# Reading an antibody interface on a Micrococcaceae DNA modification methylase

The target is a DNA modification methylase from Micrococcaceae, or possibly one domain of it.

Target sequence: MLAACSGAPEEDTYAIANGVNAEVGGIEVRSLLVVSAAESEPGRVLGTLFNRSQEPVEVTIADPDDKVSVAVKGDSSHEFDTNPAILESVEDIPGSRVTLTISAGPDSQELQVPVLDGTLEAYRPYLPLR

The site centered on the target's C-terminal stretch, where helical Arg124, Pro125 and Tyr126 lead into a loop of Leu127, Pro128, Leu129 and Arg130. It also included strand residue Arg44 and loop residues Ala37, Glu41, Pro42, Thr82, Pro84 and Ile86.

The starting antibody Fv: VH: QVQLQESGPGLVKPSETLSLTCTVSGFSVSDYDWHWVRQAPGKGLEWLGVINRGGSTAYNTPFTSRLTISVDTSKNQFSLKLSSVTAADTAVYYCARTDDYTFDHWGQGTLVTVSS VL: EIVLTQSPDFQSVTPKEKVTITCRASQSVFNYLHWYQQKPDQSPKLLIKHASQSVSGIPSRFSGSGSGTDFTLTINSLEAEDAATYYCQQTILAPLTFGQGTKLEIK

In silico complex, binder last:
Amino acid sequence: MLAACSGAPEEDTYAIANGVNAEVGGIEVRSLLVVSAAESEPGRVLGTLFNRSQEPVEVTIADPDDKVSVAVKGDSSHEFDTNPAILESVEDIPGSRVTLTISAGPDSQELQVPVLDGTLEAYRPYLPLR
Amino acid sequence: QVQLQESGPGLVKPSETLSLTCTVSGFSVSDYDWHWVRQAPGKGLEWLGVINRGGSTAYNTPFTSRLTISVDTSKNQFSLKLSSVTAADTAVYYCARTDDYTFDHWGQGTLVTVSS
Amino acid sequence: EIVLTQSPDFQSVTPKEKVTITCRASQSVFNYLHWYQQKPDQSPKLLIKHASQSVSGIPSRFSGSGSGTDFTLTINSLEAEDAATYYCQQTILAPLTFGQGTKLEIK
Repeated sequence: MLAACSGAPEEDTYAIANGVNAEVGGIEVRSLLVVSAAESEPGRVLGTLFNRSQEPVEVTIADPDDKVSVAVKGDSSHEFDTNPAILESVEDIPGSRVTLTISAGPDSQELQVPVLDGTLEAYRPYLPLR
Repeated sequence: QVQLQESGPGLVKPSETLSLTCTVSGFSVSDYDWHWVRQAPGKGLEWLGVINRGGSTAYNTPFTSRLTISVDTSKNQFSLKLSSVTAADTAVYYCARTDDYTFDHWGQGTLVTVSS
Repeated sequence: EIVLTQSPDFQSVTPKEKVTITCRASQSVFNYLHWYQQKPDQSPKLLIKHASQSVSGIPSRFSGSGSGTDFTLTINSLEAEDAATYYCQQTILAPLTFGQGTKLEIK
């Protein structure tokens, strides 16, 4: 038997759970994901929005029942890890995906966004307590 | 009956490590989320951090480089280590349990004084 | 970080009167806002959970209301033993935060 199996550390798992990337209008969405403890619990949005335009843009992240909005200054970014955005109730269980609509002015796009429960070390500080 | 009890030295010298233990009885430490909260004399409550039932931790921003919370399941205890203390770390330290997003059980609190 | 601001900081009250204490959050905490009572040299004690839910063993004169950013703790007929400091707390986001406290004294 080849000993090619290194015994993957949890750091490799963190690297694989990168979230979803997208472009919506002049906004680059990077590493978008949601952390929630269980089905129908609050979910914290993580990731970064980059506004590549010169004008401020209001970005909306929505599911059918909930919506959060953030204004991103021109030629600037918004980091959710330091600027919290919370969906009140995430119906999808951790380990699945939630459909979020990302809107930036007239442009919008639906994304299948991973829902994590904070078992990965990088997301521990963001898990809503239960 | 008291179900959470803090223990540790009441006096710690500046620059040293403050070390406290919370002994849990009546519950398994593996079944709940466990917090440390402190209160400087005459001041309000300050959350320090948590260790959840899966072993994950979260620390309040000023303490991320100095604070360690850990659990010892064999002794049914969890603990706090706060390194490089100063007089500003003088406080009553409480251990607490979360259930349903609330702190429903608190220890008695233990005063730790940081002084030369 | 979610800042919780209580009002008033201090109130001197007469027994049997109604007392209200407010807590304002810097962003929505939904109903993840809880109230604690702390008497001198004692640990905090949970009074109201999830903005308005009663806690077993707490007198019915204590009630809570509100959601989102604005919350109120009410003591409908103050008793002498209610002299204490009262704290609101949010548990929606780490770092978990408390209000600065409201001290009630009996006239």

Numbering is sequential along each chain and follows no antibody scheme. Binder residues are marked VH or VL, and unmarked residues belong to the target. Every structure and outcome here was computed, so the verdicts reflect predicted interface scores and not measured affinities. Each mutant was made from the current lead and compared with it, beginning with the starting Fv.

## Mutant 1

Changing VH tyrosine 101 to leucine in CDR-H3 and VL leucine 93 to valine in CDR-L3 gave a poorer predicted binder. Neither this mutant nor the starting Fv could be placed reliably on the target, so contacts could not explain the difference. The starting Fv remained the current lead.

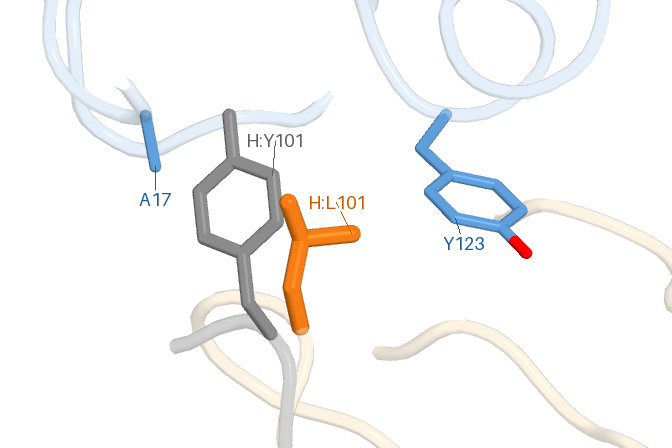
VH tyrosine 101 to leucine with target Ala17 and Tyr123 in blue, the old side chain in gray and the new in orange, after overlaying the old binder on the new pose. The close-ups each come from a single predicted structure, whose polar contacts are dashed; some don't hold up in repeat predictions, and the text doesn't count them.

## Mutant 2

With VL phenylalanine 30 to serine in CDR-L1 and VL alanine 94 to leucine in CDR-L3, predicted binding was much stronger. A credible pose emerged, in which VL Leu94 lay against Pro125 and the two shared a main-chain hydrogen bond. VL Ser30 only grazed Pro84. Leucine may have supplied useful nonpolar surface while serine relieved crowding, but their effects were not separated. Both were carried forward.

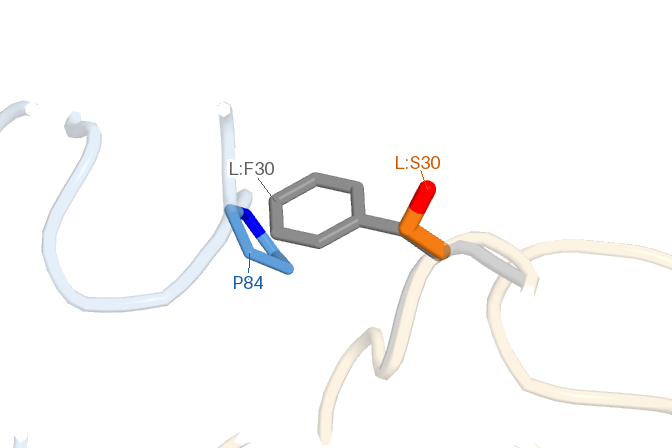
VL phenylalanine 30 to serine with target Pro84, the old binder overlaid on the new pose.

## Mutant 3

Two CDR-H2 substitutions, VH asparagine 52 to tyrosine and VH alanine 58 to valine, increased predicted affinity greatly. The asparagine had only brushed Ala37, whereas the tyrosine reached Ala37, Glu41, Pro42 and Pro128 and hydrogen-bonded to the Pro128 backbone. VH 58 went from a faint touch on Arg124 to nonpolar contact with Leu127.

Elsewhere, VH Asp33 gained a salt bridge to Arg130, and the backbones of VH Gly55 and VH Ser56 bonded to Glu41, although VH Tyr101 lost a hydrogen bond to the Leu129 backbone. The larger side chains probably helped CDR-H2 span two target segments. This became the current lead.

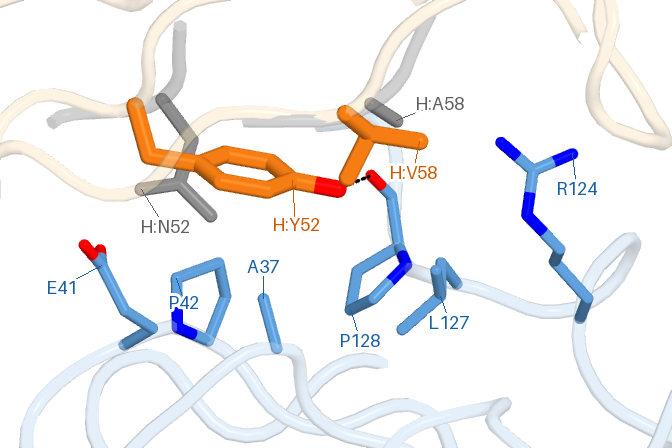
VH asparagine 52 to tyrosine and VH alanine 58 to valine, overlaid on the new pose with target Ala37, Glu41, Pro42, Arg124, Leu127 and Pro128.

## Mutant 4

Predicted binding was essentially unchanged by VH tyrosine 52 to tryptophan and VH tyrosine 59 to phenylalanine, both in CDR-H2. Tryptophan kept the Pro128 hydrogen bond while trading packing with Pro42 and Pro128 for Leu127 and Leu129. VH 59 lost its backbone bond to Arg124, and CDR-H2 lost hydrogen bonds to Glu41, but VH His35 gained contact with Leu129. Gains and losses may have cancelled, and neither substitution was kept.

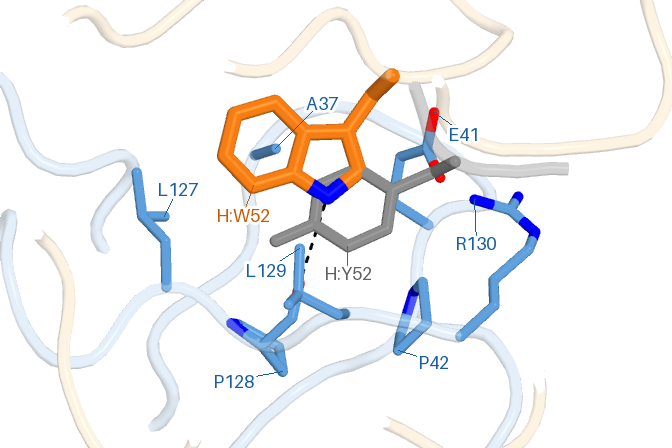
VH tyrosine 52 to tryptophan among target Ala37, Glu41, Pro42 and Leu127 through Arg130.

## Mutant 5

VH aspartate 33 to isoleucine in CDR-H1, together with VH glycine 55 to histidine in CDR-H2, was predicted to stabilize the complex. VH 33 gave up its Arg130 salt bridge for hydrophobic contact with Leu129. VH His55 lost the glycine's backbone bond to Glu41 and found no lasting partner.

Meanwhile, VH Arg53 formed a salt bridge with Glu41, and VH Tyr52 shifted its packing from Glu41, Pro42 and Pro128 to Leu127. Covering Leu129 and gaining a different ion pair plausibly outweighed the losses. Both substitutions joined the current lead.

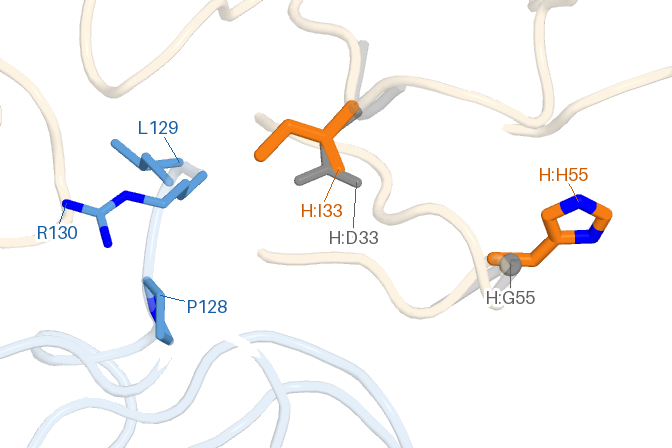
VH aspartate 33 to isoleucine and VH glycine 55 to histidine, overlaid on the new pose with target Pro128, Leu129 and Arg130.

## Mutant 6

Combining VH tyrosine 101 to leucine with VL isoleucine 92 to asparagine in CDR-L3 made predicted binding far weaker. The tyrosine had rested against Ile86, Pro128 and Leu129 and hydrogen-bonded to the Leu129 backbone. The isoleucine had covered Thr82 and Pro84 while its backbone bonded to Arg44. The mutant had no trustworthy pose, perhaps because both CDR3 footholds were disturbed at once, and it was dropped.

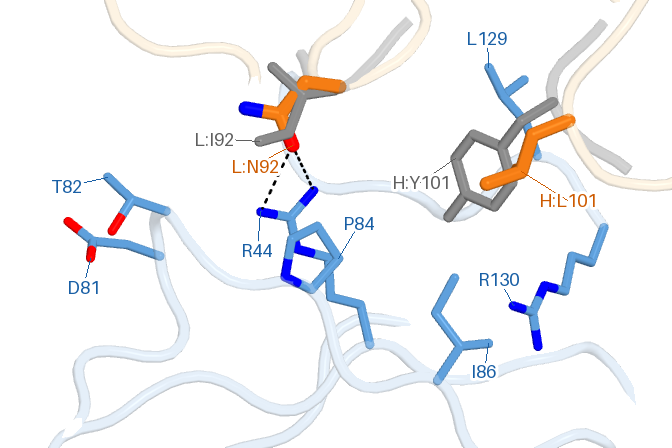
VL isoleucine 92 to asparagine and VH tyrosine 101 to leucine with target Arg44, Thr82, Pro84, Ile86 and Leu129.

## Mutant 7

The mutant carrying VL isoleucine 92 to threonine and VL leucine 94 to tyrosine was inferior by the score. The smaller, more polar threonine preserved the backbone bond to Arg44 but let go of Thr82 and Pro84. Tyrosine kept the leucine's contacts and added Leu127. That extra reach apparently did not repay the lost packing, or the ring carried a cost of its own. The current lead stood.

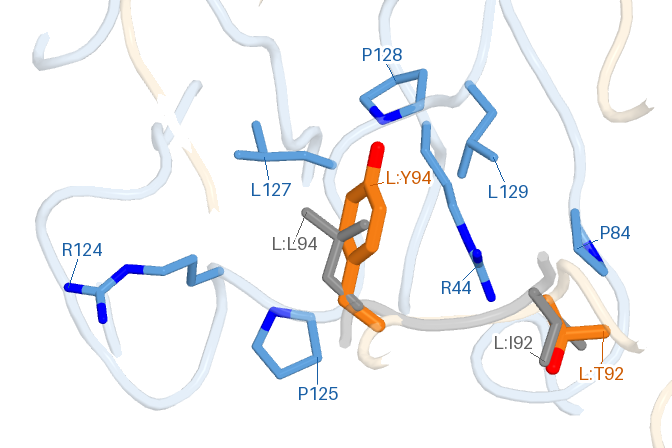
VL leucine 94 to tyrosine and VL isoleucine 92 to threonine with target Arg44, Pro84, Pro125, Leu127 and Leu129.

## Mutant 8

Predicted affinity decreased sharply with VH tyrosine 52 to glutamate and VL serine 30 to tryptophan. Glutamate retained Ala37 but lost Leu127 and the Pro128 hydrogen bond. A carboxylate cannot donate to a backbone carbonyl and is costly to bury, which probably suited this spot poorly. The tryptophan met Asn83, while VL Leu94 slipped off Leu129. Neither substitution was retained.

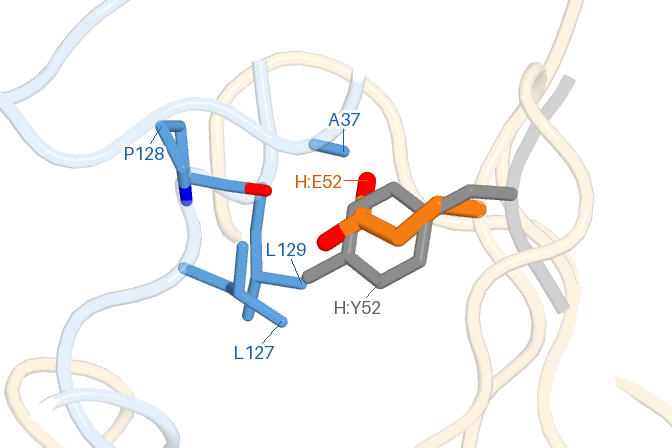
VH tyrosine 52 to glutamate beside target Ala37, Leu127, Pro128 and Leu129.

## Mutant 9

VH tyrosine 52 to leucine and VH tyrosine 101 to glutamate were together predicted to destabilize the complex. Leucine merely skimmed the target, without the Pro128 hydrogen bond. Glutamate held on to Leu129 and paired with Arg130, but lost Ile86, Pro128 and the side-chain bond to the Leu129 backbone. A new salt bridge seemed insufficient to replace the rings, and the pair was discarded.

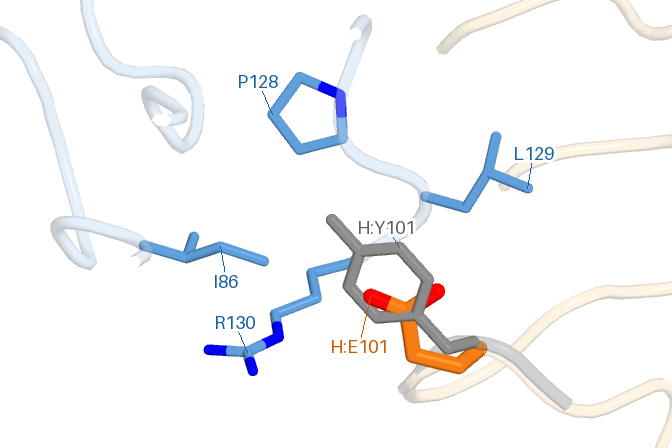
VH tyrosine 101 to glutamate with target Ile86, Pro128, Leu129 and Arg130.

## Mutant 10

Pairing VH serine 56 to leucine in CDR-H2 with VL leucine 94 to valine produced a poorer predicted binder. VH Leu56 settled against Ala37 and Leu127, where serine had hardly reached Ala37. The shorter VL Val94 kept its Pro125 interactions but fell short of Leu129. That loss may have mattered more than the added CDR-H2 surface. The current lead was unchanged.

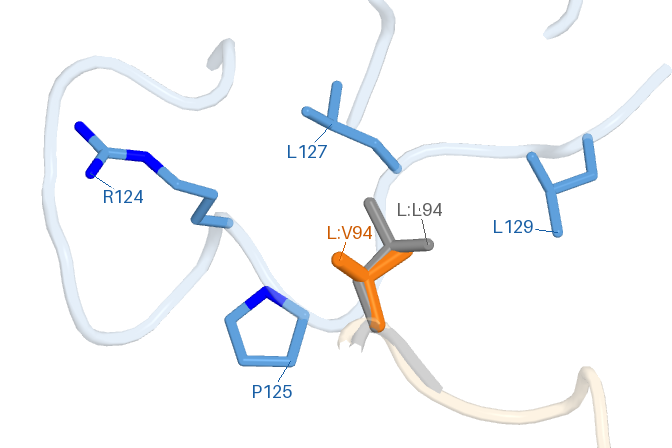
VL leucine 94 to valine near target Arg124, Pro125, Leu127 and Leu129.

## Mutant 11

Predicted binding was weaker after VH aspartate 100 to phenylalanine in CDR-H3 and VL leucine 96 to valine in CDR-L3. Phenylalanine leaned on Arg130 but could not reproduce the aspartate's salt bridge, and valine kept only a trace of the leucine's contact with Leu129. Either the lost charge pairing or the looser packing could have been responsible. Both substitutions were left behind.

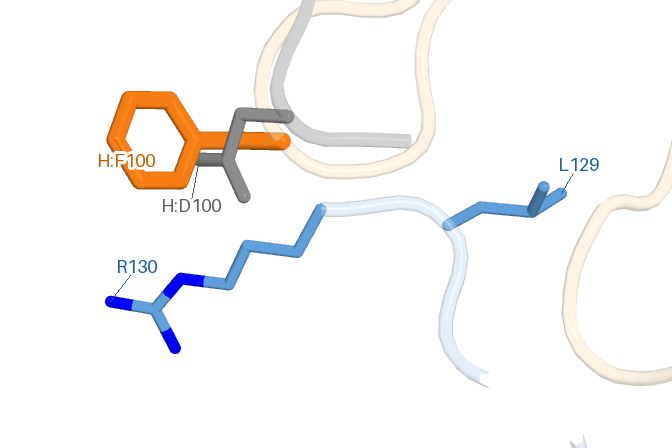
VH aspartate 100 to phenylalanine with target Leu129 and Arg130.

## Mutant 12

VH histidine 35 to leucine in CDR-H1 plus VL tyrosine 32 to valine in CDR-L1 decreased predicted affinity. The direct contacts explained little, since VH 35 lost only a marginal touch on Leu129 and VL 32 still met Pro84. The cost may have been indirect, as VH Ile33 moved from Leu129 to Pro42 and VH Tyr52 from Leu127 to Glu41. The mutant was not kept.

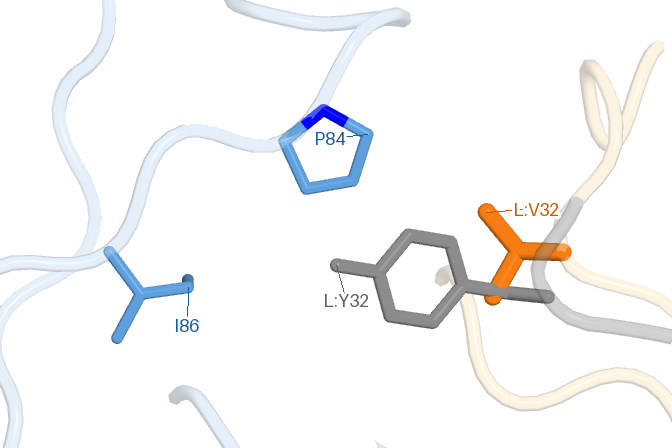
VL tyrosine 32 to valine beside target Pro84 and Ile86.

## Mutant 13

With VL serine 30 to tryptophan and VL leucine 94 to isoleucine, the Fv was inferior by the score. Tryptophan made fuller contact with Pro84. Isoleucine held Pro125 but lost Leu129, and VH Tyr52 came away from Leu127. Because isoleucine and leucine are isomers, side-chain shape may matter at VL 94, although the bulky tryptophan could also have been at fault. The current lead stayed.

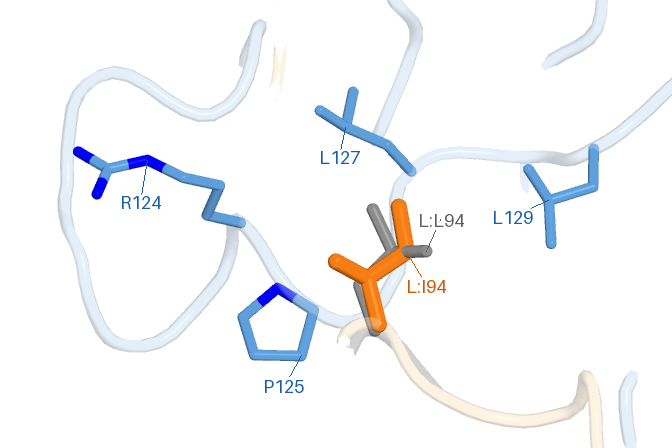
VL leucine 94 to isoleucine with target Arg124, Pro125, Leu127 and Leu129.

## Mutant 14

Changing VL isoleucine 92 to valine and VL leucine 94 to tyrosine was predicted to destabilize the complex. Valine kept the Arg44 bond and Pro84 but lost Thr82, while tyrosine again added Leu127. Keeping VL 92 nonpolar thus did not rescue the combination in mutant 7. Both mutants shared the tyrosine and the loss of Thr82, so either could explain the result. Neither substitution went forward.

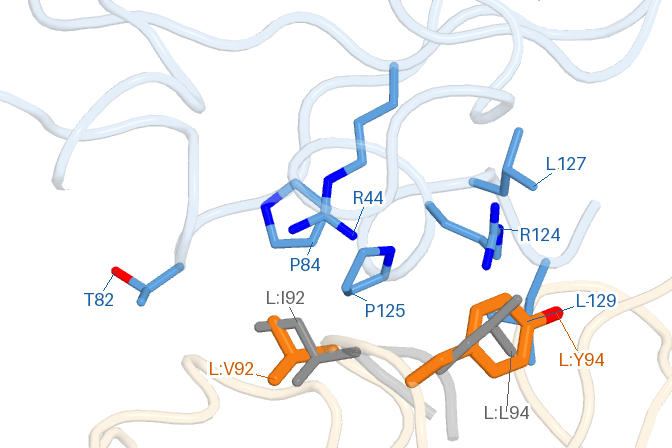
VL leucine 94 to tyrosine and VL isoleucine 92 to valine with target Arg44, Thr82, Pro84, Pro125, Leu127 and Leu129.

## Mutant 15

VH tyrosine 52 to leucine with VH tyrosine 101 to arginine gave weaker predicted binding. Leucine made only glancing contact with Ala37. Arginine still lay along Ile86 and Leu129 and added a salt bridge to Glu88, but lost Pro128. The VH Asp100 salt bridge to Arg130 also disappeared, and VH Arg53 came close to that arginine's positive charge. This probably offset the new ion pair, and the current lead was retained.

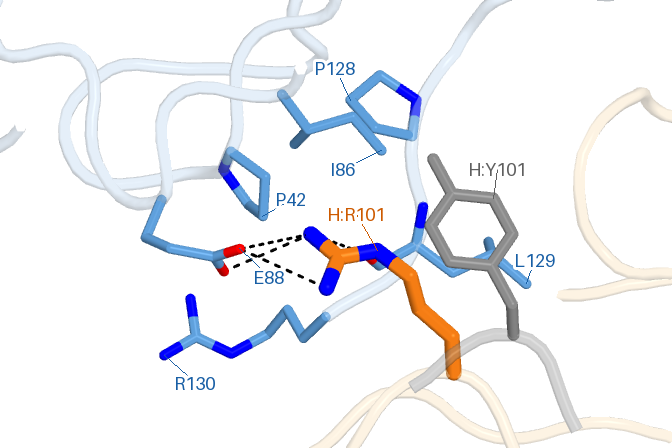
VH tyrosine 101 to arginine among target Pro42, Ile86, Glu88, Pro128, Leu129 and Arg130.

## Mutant 16

Substituting VH tyrosine 52 to leucine and VH arginine 53 to proline in CDR-H2 yielded a far poorer predicted binder. Leucine kept Ala37 and Leu127 but not the Pro128 hydrogen bond. Proline touched Glu41, yet could offer neither the arginine's salt bridge there nor its bond to the Arg130 backbone. VH Asp100 also lost its salt bridge, and VH Tyr101 its main-chain bond to Leu129, suggesting that the disruption spread to CDR-H3. The pair was rejected.

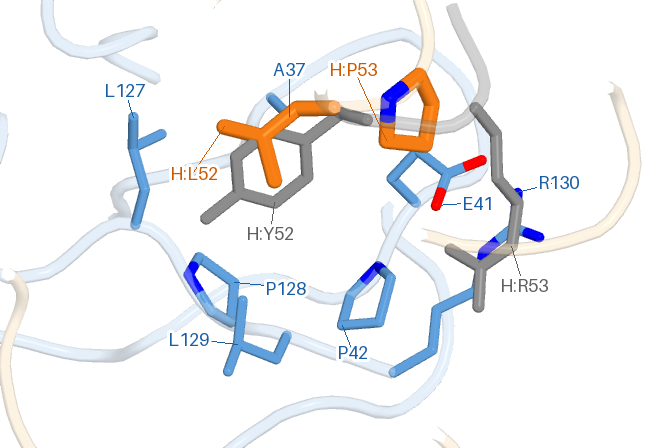
VH tyrosine 52 to leucine and VH arginine 53 to proline with target Ala37, Glu41, Pro42 and Leu127 through Arg130.

## Mutant 17

Predicted affinity decreased steeply with VH arginine 53 to proline and VH valine 58 to alanine. Proline again removed the polar links to Glu41 and Arg130, whereas alanine still met Arg124, as valine did in the current lead. VH Tyr52 lost Ala37, and VL Leu94 lost Leu129. The large drops here and in mutant 16 pointed toward the shared proline, though it was never tested alone. The current lead held.

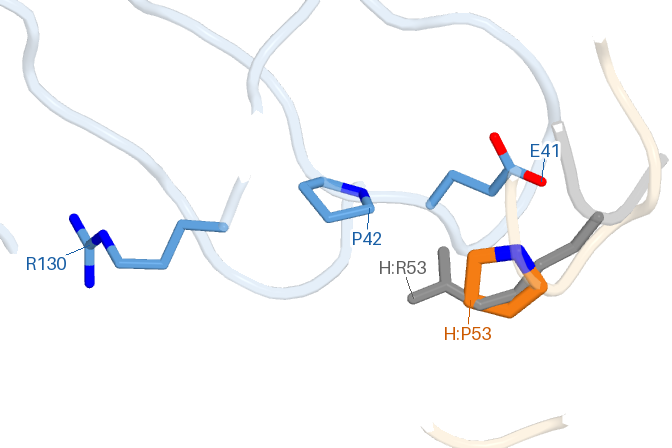
VH arginine 53 to proline with target Glu41, Pro42 and Arg130.

## The best design

Mutant 5 was the best overall and a far better predicted binder than the start, with a confidently modelled interface. In VH it carried aspartate 33 to isoleucine, asparagine 52 to tyrosine, glycine 55 to histidine and alanine 58 to valine. In VL it carried phenylalanine 30 to serine and alanine 94 to leucine.

Final sequence: VH: QVQLQESGPGLVKPSETLSLTCTVSGFSVSDYIWHWVRQAPGKGLEWLGVIYRGHSTVYNTPFTSRLTISVDTSKNQFSLKLSSVTAADTAVYYCARTDDYTFDHWGQGTLVTVSS VL: EIVLTQSPDFQSVTPKEKVTITCRASQSVSNYLHWYQQKPDQSPKLLIKHASQSVSGIPSRFSGSGSGTDFTLTINSLEAEDAATYYCQQTILLPLTFGQGTKLEIK

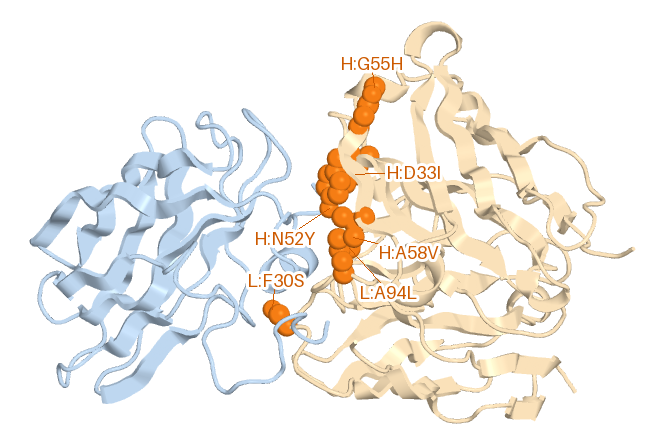
The whole final complex, with the target pale blue, the binder pale orange and side chains that differ from the start as orange spheres.

## What this target wants

Because substitutions came in pairs, preferences at single positions are inferences. The predictions favored enclosing Leu129 with VH Ile33, VH Thr98, VH Tyr101, VL Leu94 and VL Leu96. They also favored aromatic side chains able to hydrogen-bond to the target backbone: tyrosine at VH 101, and tyrosine or perhaps tryptophan at VH 52. The preferred charge pairs were VH Arg53 with Glu41 and VH Asp100 with Arg130.

Largely nonpolar contacts completed the modelled interface, with VL Ile92 on Thr82 and Pro84, VL Tyr32 on Pro84, VL Leu93 on Pro125 and Tyr126, and VH Val58 on Arg124. Leucine fared best at VL 94, and a small serine at VL 30.

The predictions argued against proline at VH 53, aliphatic or charged replacements at VH 52 and VH 101, large rings at VL 30, and shorter side chains at VL 92, VL 94 and VL 96. An added contact or salt bridge often failed to improve predicted binding when existing packing was lost along with it.